How can a small helical protein grip a surface that is both oily and charged? The target, a BLUF domain-containing protein from Methylophilus, presents nonpolar side chains on a helix, neighboring strands and loops, interspersed with arginines and acidic residues. Covering the nonpolar groups displaces water, but covering a charge without giving it a partner costs energy.

Target sequence: MKFVLYTSVLNQEHYDVMAVPAIVRTARTENSIHGITGVLLFDGLNFTQYFEGQEEAVDVLWHNIQRDKRHKNIIVVLTGHQEGRLYDDWGMGYIDISDNEIDIESCISAADFSVDIFKQTISRLDVE

Starting binder, a 94-residue minibinder: MSELEKLEKLVEKLLKKAEKSGDKELEKFLEEILKAVRKLVDHQENSPGKDFSSEEVKLVLKFLIAFIRYFRRKNRRYERALTALEEAVKKALQ

Computed backbone of the complex, before any changes:
Amino acid sequence: MKFVLYTSVLNQEHYDVMAVPAIVRTARTENSIHGITGVLLFDGLNFTQYFEGQEEAVDVLWHNIQRDKRHKNIIVVLTGHQEGRLYDDWGMGYIDISDNEIDIESCISAADFSVDIFKQTISRLDVE
Amino acid sequence: MSELEKLEKLVEKLLKKAEKSGDKELEKFLEEILKAVRKLVDHQENSPGKDFSSEEVKLVLKFLIAFIRYFRRKNRRYERALTALEEAVKKALQ
């Protein structure tokens, strides 16, 4: 499996909160068809997304994410290959972190950060 | 009157107040909130061709809460108005 974990910022020049549920619905549909699973976190401005799947499907999705004008300042935190999946239960889960319960920025900046630590950090949050 | 309609009226009231004071940053924010709320109200009442499910309505309301919280943290001078707005969105989410 290939995976990508990245952060980005909602593009305030293209302020359309109505696009967000459409993005989630489309991602769930496309991810089910193409065998991609993952999670999307949102704090009111910043996105953090992890997704995984077969390399060709991941590469296509990643290319489309980079072209999406509704966000900007895209930074890859981690990418690579691994055996199996971390998220079998969702197509694309959604987690609201706007209440500051989780400091994602501190987590992903740590020198020992890994995808497993990322999953442990968010495992106690309610997934939509 | 539904909770979504009450929310719509609150946003309209806040927007008119921001317009009178000339507060352009708050006006822009409230215009985006109002646009979203109006689409939800239209979906509730009589909107053939709108595809929002109950789950999508809830998702939009949760995104509005996150959006309001972030804007409030960056703009403490609007604390009272934005706290009232957040509570109204939470009530519509129930």

Every structure and binding outcome here is a computed prediction, with no measured affinity behind it. Each trial makes replacements in the best binder so far, called the template, and is compared with it.

## Trial 1

What do Ala36Leu, Lys39Met and Tyr70Ile do to the starting binder?

Prediction: The variant ranks lower, and the template stays. Ala36 and Lys39 in helix 2 originally rest against target Met18, while Tyr70 in helix 3 covers target Gly44 and Leu45. The variant has no reliable pose, so contacts cannot explain the decline.

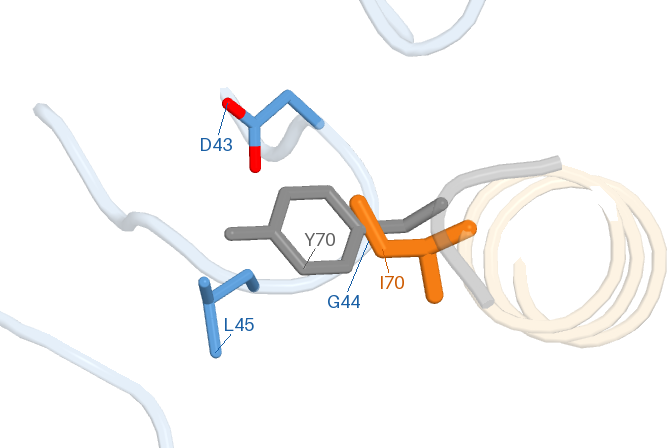
Tyr70Ile near target Asp43, Gly44 and Leu45, with the old side chain gray, the new one orange and target residues blue. These views use one predicted model apiece and draw its polar contacts as dashes; the text follows the consensus of the predictions, so the two can differ.

## Trial 2

How do Leu64Ile, Ala66Ser and Phe67Tyr fare in helix 3?

Prediction: The ranking is about level, and none is kept. Ser66 adds a hydrogen bond to target Asp96, but Ile64 only grazes target Val17, and Tyr67 retains target Tyr15 while releasing Leu10 and Val17. Gains and losses may cancel.

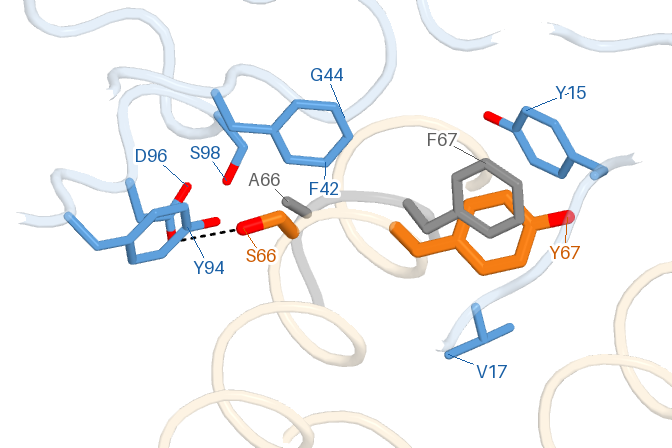
Ala66Ser and Phe67Tyr with target Tyr15, Val17, Phe42 and Asp96.

## Trial 3

What follows from Leu59Met and Phe67His?

Prediction: The pair ranks far higher and becomes the template. Met59 covers target Pro21 and Val24, as leucine does. His67 exchanges packing on target Leu10, Tyr15 and Val17 for hydrogen bonds to target Gln12 and the Gly44 backbone. A smaller, polar ring may suit these loops, although neither replacement is tested alone.

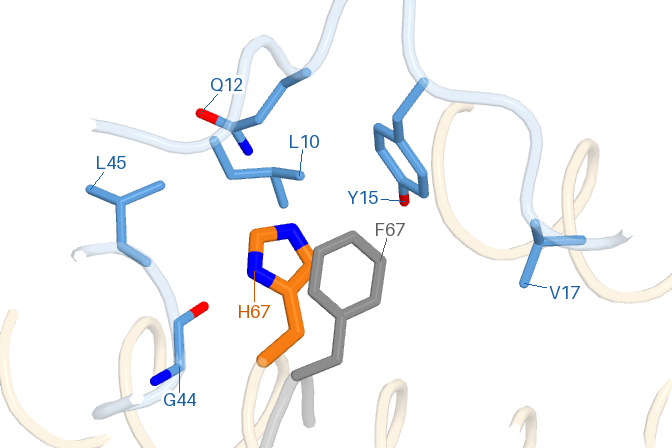
Phe67His among target Leu10, Gln12, Tyr15, Val17 and Gly44.

## Trial 4

Where do Lys28Glu, Met59Leu and Phe63Val leave the design?

Prediction: It ranks higher, and all three carry forward. Phe63 lies against target Leu10, Tyr15 and Phe42, whereas Val63 sits on target Val20, Pro21 and Tyr94. The restored Leu59 also reaches that tyrosine. A smaller residue at 63 may let helix 3 settle against the target's helix and strand. Binder position 28 has no lasting contact in either form.

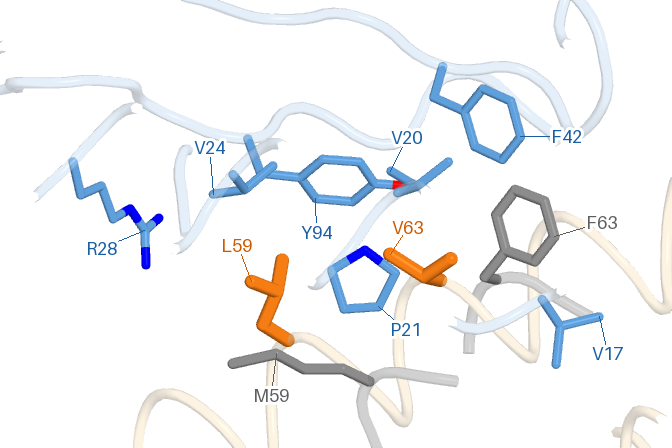
Phe63Val and Met59Leu beside target Val20, Pro21, Val24, Phe42 and Tyr94.

## Trial 5

What is the effect of Ile33Val with Lys62Met?

Prediction: Little changes in rank, so the template stands. Either residue at 33 merely brushes target Val17. Met62 gives up lysine's salt bridge to target Glu128 but still leans on it and adds target Tyr94, perhaps an even trade.

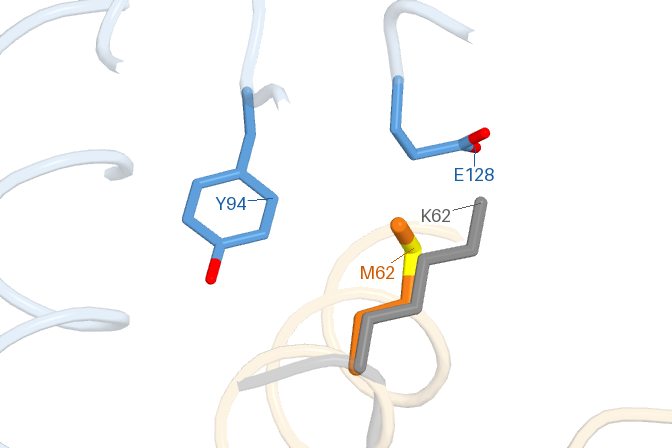
Lys62Met beside target Tyr94 and Glu128.

## Trial 6

How does Ile33Val perform alongside Glu55Arg and Glu56Asp?

Prediction: This set is computed to be favorable and is adopted. Val33 remains marginal. Where Glu55 hardly meets target Glu128, Arg55 packs against it and hydrogen-bonds to its backbone, despite lying near the like charge of target Arg28. Asp56 keeps the salt bridge to target Arg25 and adds packing. Binder Glu25 and Glu28 also engage target Tyr15, so the benefit may be spread out.

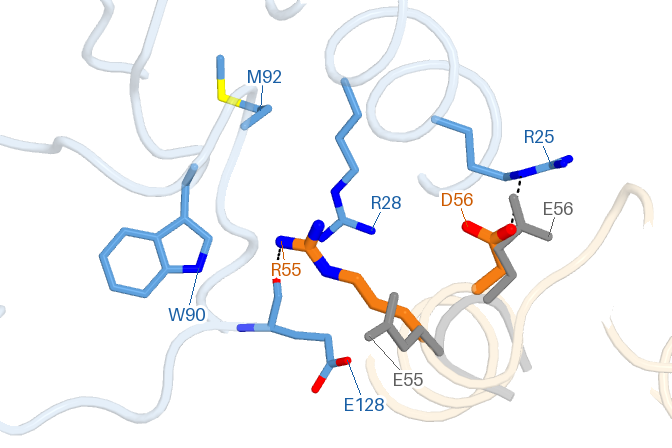
Glu55Arg and Glu56Asp near target Arg25, Arg28 and Glu128.

## Trial 7

What happens with Glu32Arg, Lys62Glu and Arg69Tyr?

Prediction: The design ranks far lower, and the template is retained. Arg32 loses glutamate's contacts with target Tyr15 and Val17. Glu62 forfeits salt bridges to target Asp126 and Glu128, while Tyr69 loses the bridge to target Asp96 and the hydrogen bond to Ser98. Removing two positive partners from an acidic region, and adding an acid, is a plausible cause.

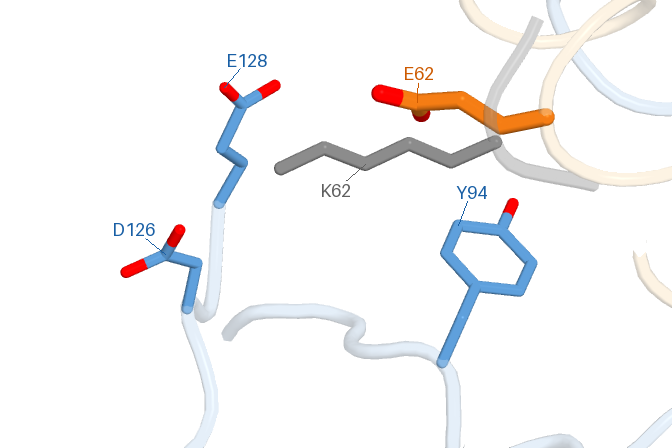
Lys62Glu with target Tyr94, Asp126 and Glu128.

## Trial 8

What comes of Asp51Glu, Leu59His, Arg69Asn and Phe71Met?

Prediction: Together they are computed to be strongly unfavorable and are dropped. In the template, the binder's loop residue Asp51 makes a backbone hydrogen bond with target Arg25. Leu59 covers target Pro21, Val24 and Tyr94, Arg69 pairs with target Asp96, and Phe71 touches target Tyr15. No dependable pose emerges to show which change matters.

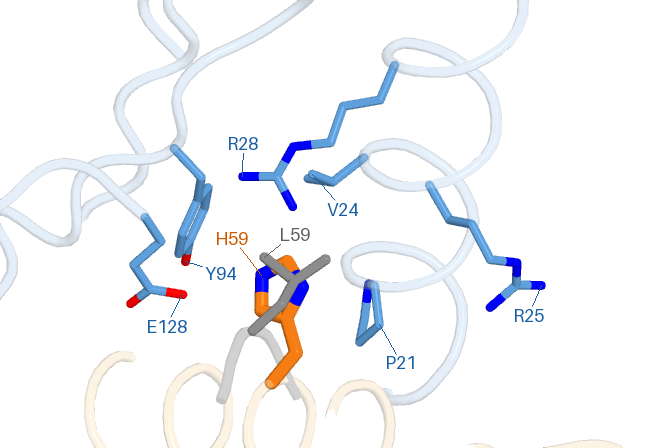
Leu59His near target Pro21, Val24 and Tyr94.

## Trial 9

How do Glu32Ala, Asp51Glu, Val60Ile and Leu64Met compare with the template?

Prediction: They rank higher and form the new template. Ala32 still touches target Tyr15 but removes a negative charge near target Asp16. Glu51 preserves the backbone bond to target Arg25, Ile60 stays on target Met18 and Pro21, and Met64 stays on target Val17. Binder Ala36 and Lys39 gain packing on target Val17 and Met18, respectively. Less repulsion and a closer nonpolar fit could both contribute.

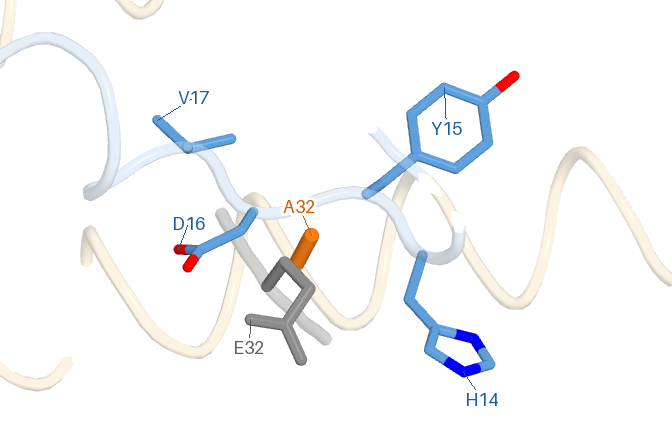
Glu32Ala beside target His14, Tyr15, Asp16 and Val17.

## Trial 10

What results from Phe52Arg, Tyr70Lys and Phe71Arg?

Prediction: A lower rank results, leaving the template in place. Lys70 keeps tyrosine's packing and adds a salt bridge to target Asp43, and Arg71 stays on target Tyr15. Arg52, however, loses phenylalanine's contact with target Arg25, possibly through repulsion, and the neighboring backbone bond from binder Glu51 disappears. A new salt bridge does not guarantee a better design.

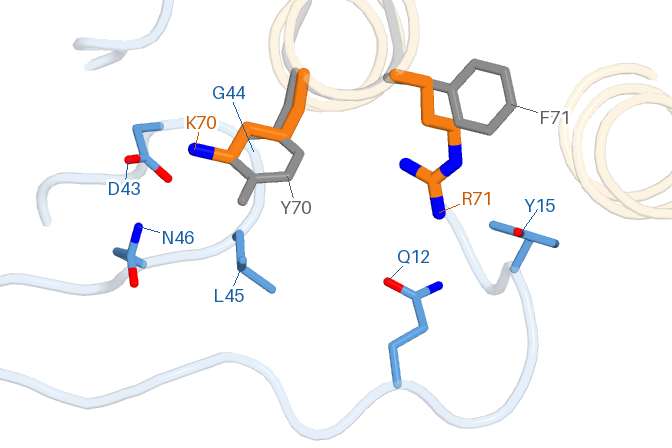
Tyr70Lys and Phe71Arg near target Tyr15, Asp43, Gly44 and Leu45.

## Trial 11

How does helix 2 respond to Phe29Leu and Ala36Asp?

Prediction: The variant ranks much lower and is set aside. Leu29 still meets target Tyr15. Ala36 nestles against target Val17 and Met18, but Asp36 keeps only the methionine, and binder Lys39 and Met64 lose their packing on this patch. A carboxylate is probably costly against such nonpolar neighbors.

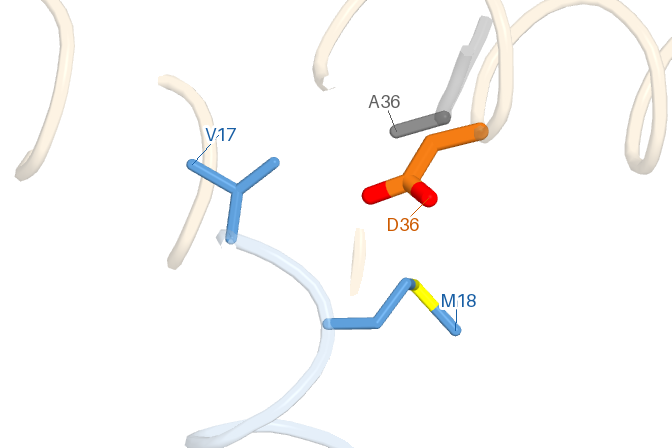
Ala36Asp beside target Val17 and Met18.

## Trial 12

What do Phe29Tyr, Val63Asp and Ala66Pro bring?

Prediction: They are computed to be highly unfavorable, and none is kept. Tyr29 remains on target Tyr15. Asp63 retains valine's partners, adding target Phe42 and a hydrogen bond to target Tyr94, while Pro66 extends from target Phe42 to Asp43 and Asp96. Those additions may conceal two costs: a charge in nonpolar surroundings, and a proline interrupting the hydrogen bonds of helix 3.

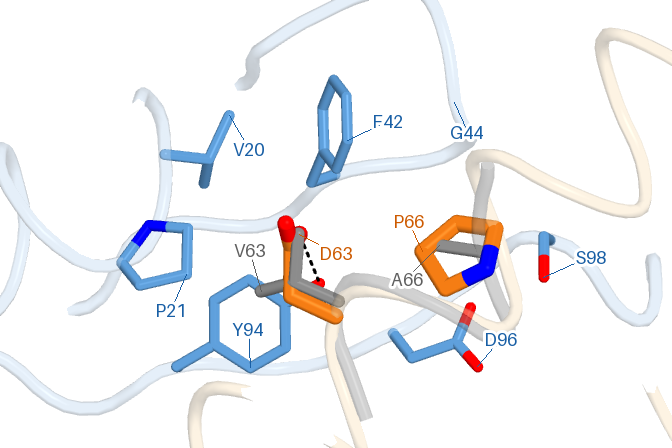
Val63Asp and Ala66Pro with target Val20, Pro21, Phe42, Tyr94 and Asp96.

## Trial 13

What if leucine and valine trade places through Leu59Val and Val63Leu?

Prediction: The exchange ranks far below the template, which stays. Val59 loses target Pro21, while Leu63 adds target Phe42 to valine's partners. Binder Glu25 also loses its hydrogen bond to target Tyr15. Extra bulk at 63 may unsettle the helix, though these modest contact changes hardly explain so large a drop.

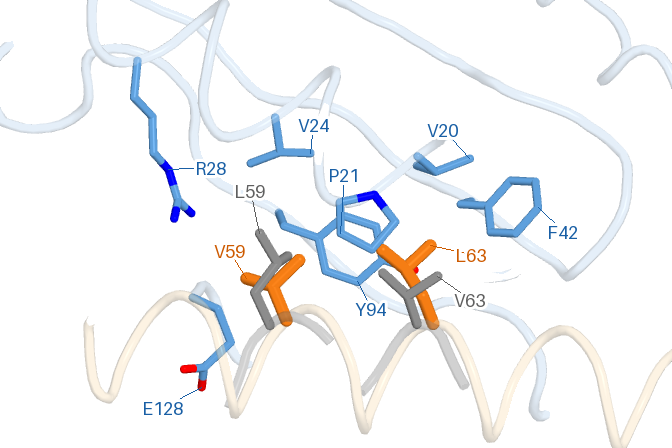
Val63Leu and Leu59Val against target Val20, Pro21, Val24, Phe42 and Tyr94.

## Trial 14

How do Glu28Lys, Lys58Asn and Ile60Phe rank?

Prediction: They rank lower and are discarded. Binder Lys28 still touches target Tyr15, but Asn58 nearly loses lysine's contact with target Glu128. Phe60 reaches beyond target Met18 and Pro21 to Arg25, while binder Ala36 and Met64 leave target Val17. The larger ring may prop the surfaces apart.

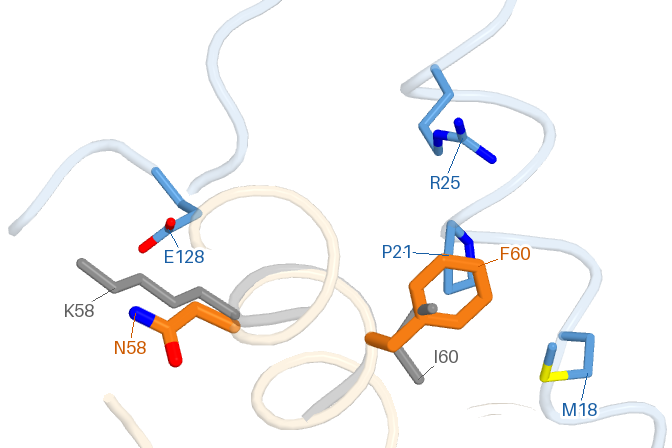
Ile60Phe and Lys58Asn near target Met18, Pro21, Arg25 and Glu128.

## Trial 15

What is the outcome of Glu25Arg with Phe52Ile?

Prediction: The pair is computed to be unfavorable, so the template holds. Binder position 25 hydrogen-bonds to target Tyr15 with either charge. Ile52 loses phenylalanine's packing on target Arg25, and binder Arg55 leaves target Arg28. As with Phe52Arg, the missing ring may matter, since aromatic faces interact well with arginine.

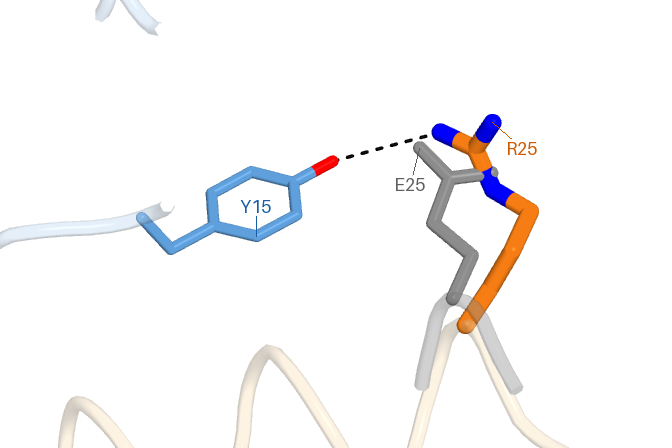
The binder's Glu25Arg beside target Tyr15.

## Trial 16

What happens when Asp56Gln, Leu59Val and Tyr70Asn are combined?

Prediction: The rank is essentially unchanged, as is the template. Gln56 trades the salt bridge to target Arg25 for a hydrogen bond to the target Pro21 backbone. Asn70 keeps target Gly44 but loses Leu45. Val59 retains all of leucine's partners and adds target Glu128. Its tolerance here casts suspicion on Leu63 in trial 13, although the accompanying replacements differ.

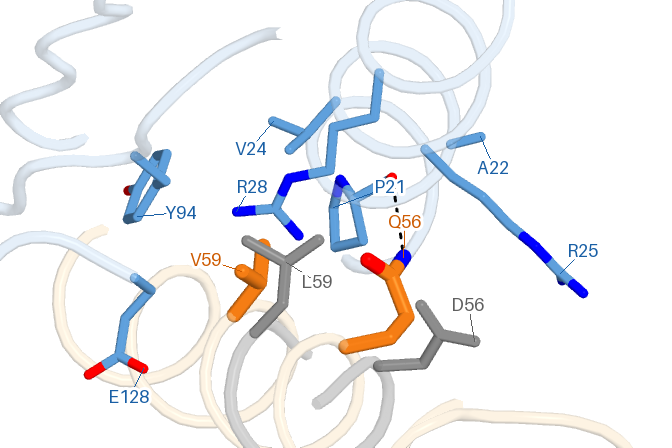
Leu59Val and Asp56Gln near target Pro21, Val24, Arg25, Tyr94 and Glu128.

## Trial 17

How do Glu12Lys, Glu25Asp, His67Leu and Tyr70His affect the binder?

Prediction: It ranks about the same, and nothing carries forward. Binder position 12, in helix 1, has no persistent target contact either way. Asp25 keeps the bond to target Tyr15, and His70 still covers target Gly44 and Leu45. His67 by now rests on target Val17 and Phe42, as does Leu67, suggesting that its earlier hydrogen bonds are dispensable in this template.

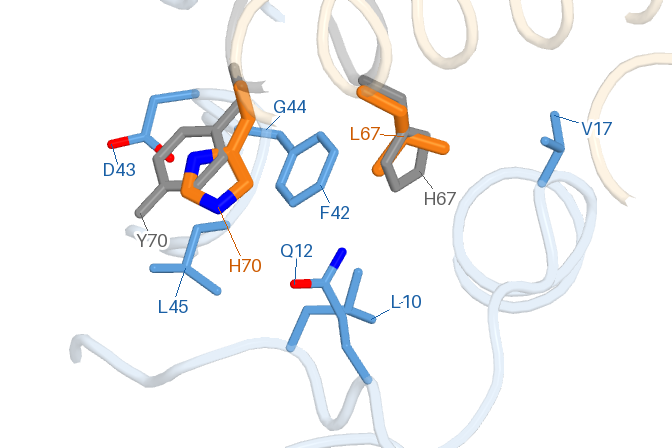
His67Leu and Tyr70His with target Val17, Phe42, Gly44 and Leu45.

## Trial 18

What do Leu59Phe and Arg73Glu do in helix 3?

Prediction: They rank lower, and the template remains. Phe59 keeps leucine's partners and adds target Glu128. Glu73 loses arginine's hydrogen bonds to the backbone of target Asp43 and Ser98, and scarcely reaches target Asn100. A carboxylate cannot donate to backbone carbonyls, which may explain the decline, though the bulk of Phe59 could contribute.

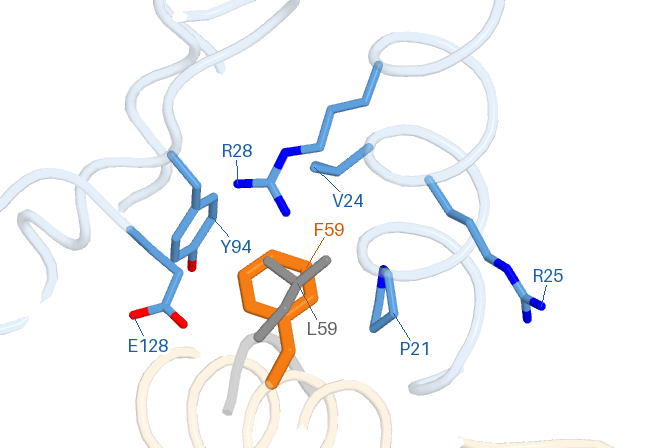
Leu59Phe beside target Pro21, Val24, Tyr94 and Glu128.

## Trial 19

Where do Phe29Val, Arg55Lys, Asp56Val and Tyr70Phe place the design?

Prediction: It ranks below the template and is not kept. Val29 stays on target Tyr15, and Phe70 adds target Asp43 to tyrosine's partners. Lys55 loses arginine's packing on target Arg28, and Val56 touches target Arg25 without a salt bridge. Since Gln56 is tolerated without that bridge, losing all polar bonding at 56 may matter more than losing charge.

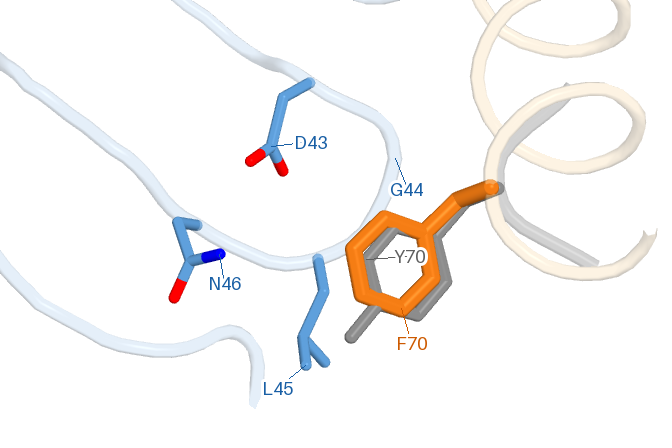
Tyr70Phe near target Asp43, Gly44 and Leu45.

## What this target wants

The best design is the template from trial 9, built on trials 3, 4 and 6. It ranks far higher than the starting binder, and its interface is predicted with confidence.

Final binder: MSELEKLEKLVEKLLKKAEKSGDKELEEFLEAVLKAVRKLVDHQENSPGKEFSSRDVKLILKVMIAHIRYFRRKNRRYERALTALEEAVKKALQ

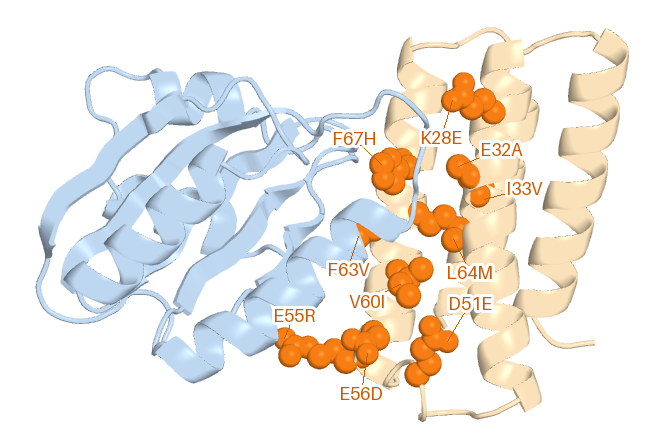
The final complex, with the target pale blue, the binder pale orange and side chains that differ from the start as orange spheres.

Because replacements come in groups, preferences at single positions are inferences. The predictions favor a nonpolar center on binder helix 3, with Leu59, Ile60, Val63, Met64 and Ala66 covering target Val17, Met18, Val20, Pro21, Val24, Phe42 and Tyr94. Medium aliphatic side chains suit 59, 60 and 64, and small ones suit 63 and 66. On helix 2, alanines at 32 and 36 fit against target Tyr15, Val17 and Met18.

Around this center, the predictions favor binder Lys62 facing target Asp126 and Glu128, Arg69 facing target Asp96, and Arg73 donating hydrogen bonds to the target backbone. Target Arg25 is best served by an aromatic ring at binder position 52 and a polar residue at 56. Positions 67 and 70 appear more forgiving, accepting histidine or leucine at the former and tyrosine, histidine or asparagine at the latter.

The changes to avoid, on these predictions, are acids at binder positions 36 and 63, extra bulk at 60 or 63, proline within helix 3, and reversal of the positive charges at 62 and 73.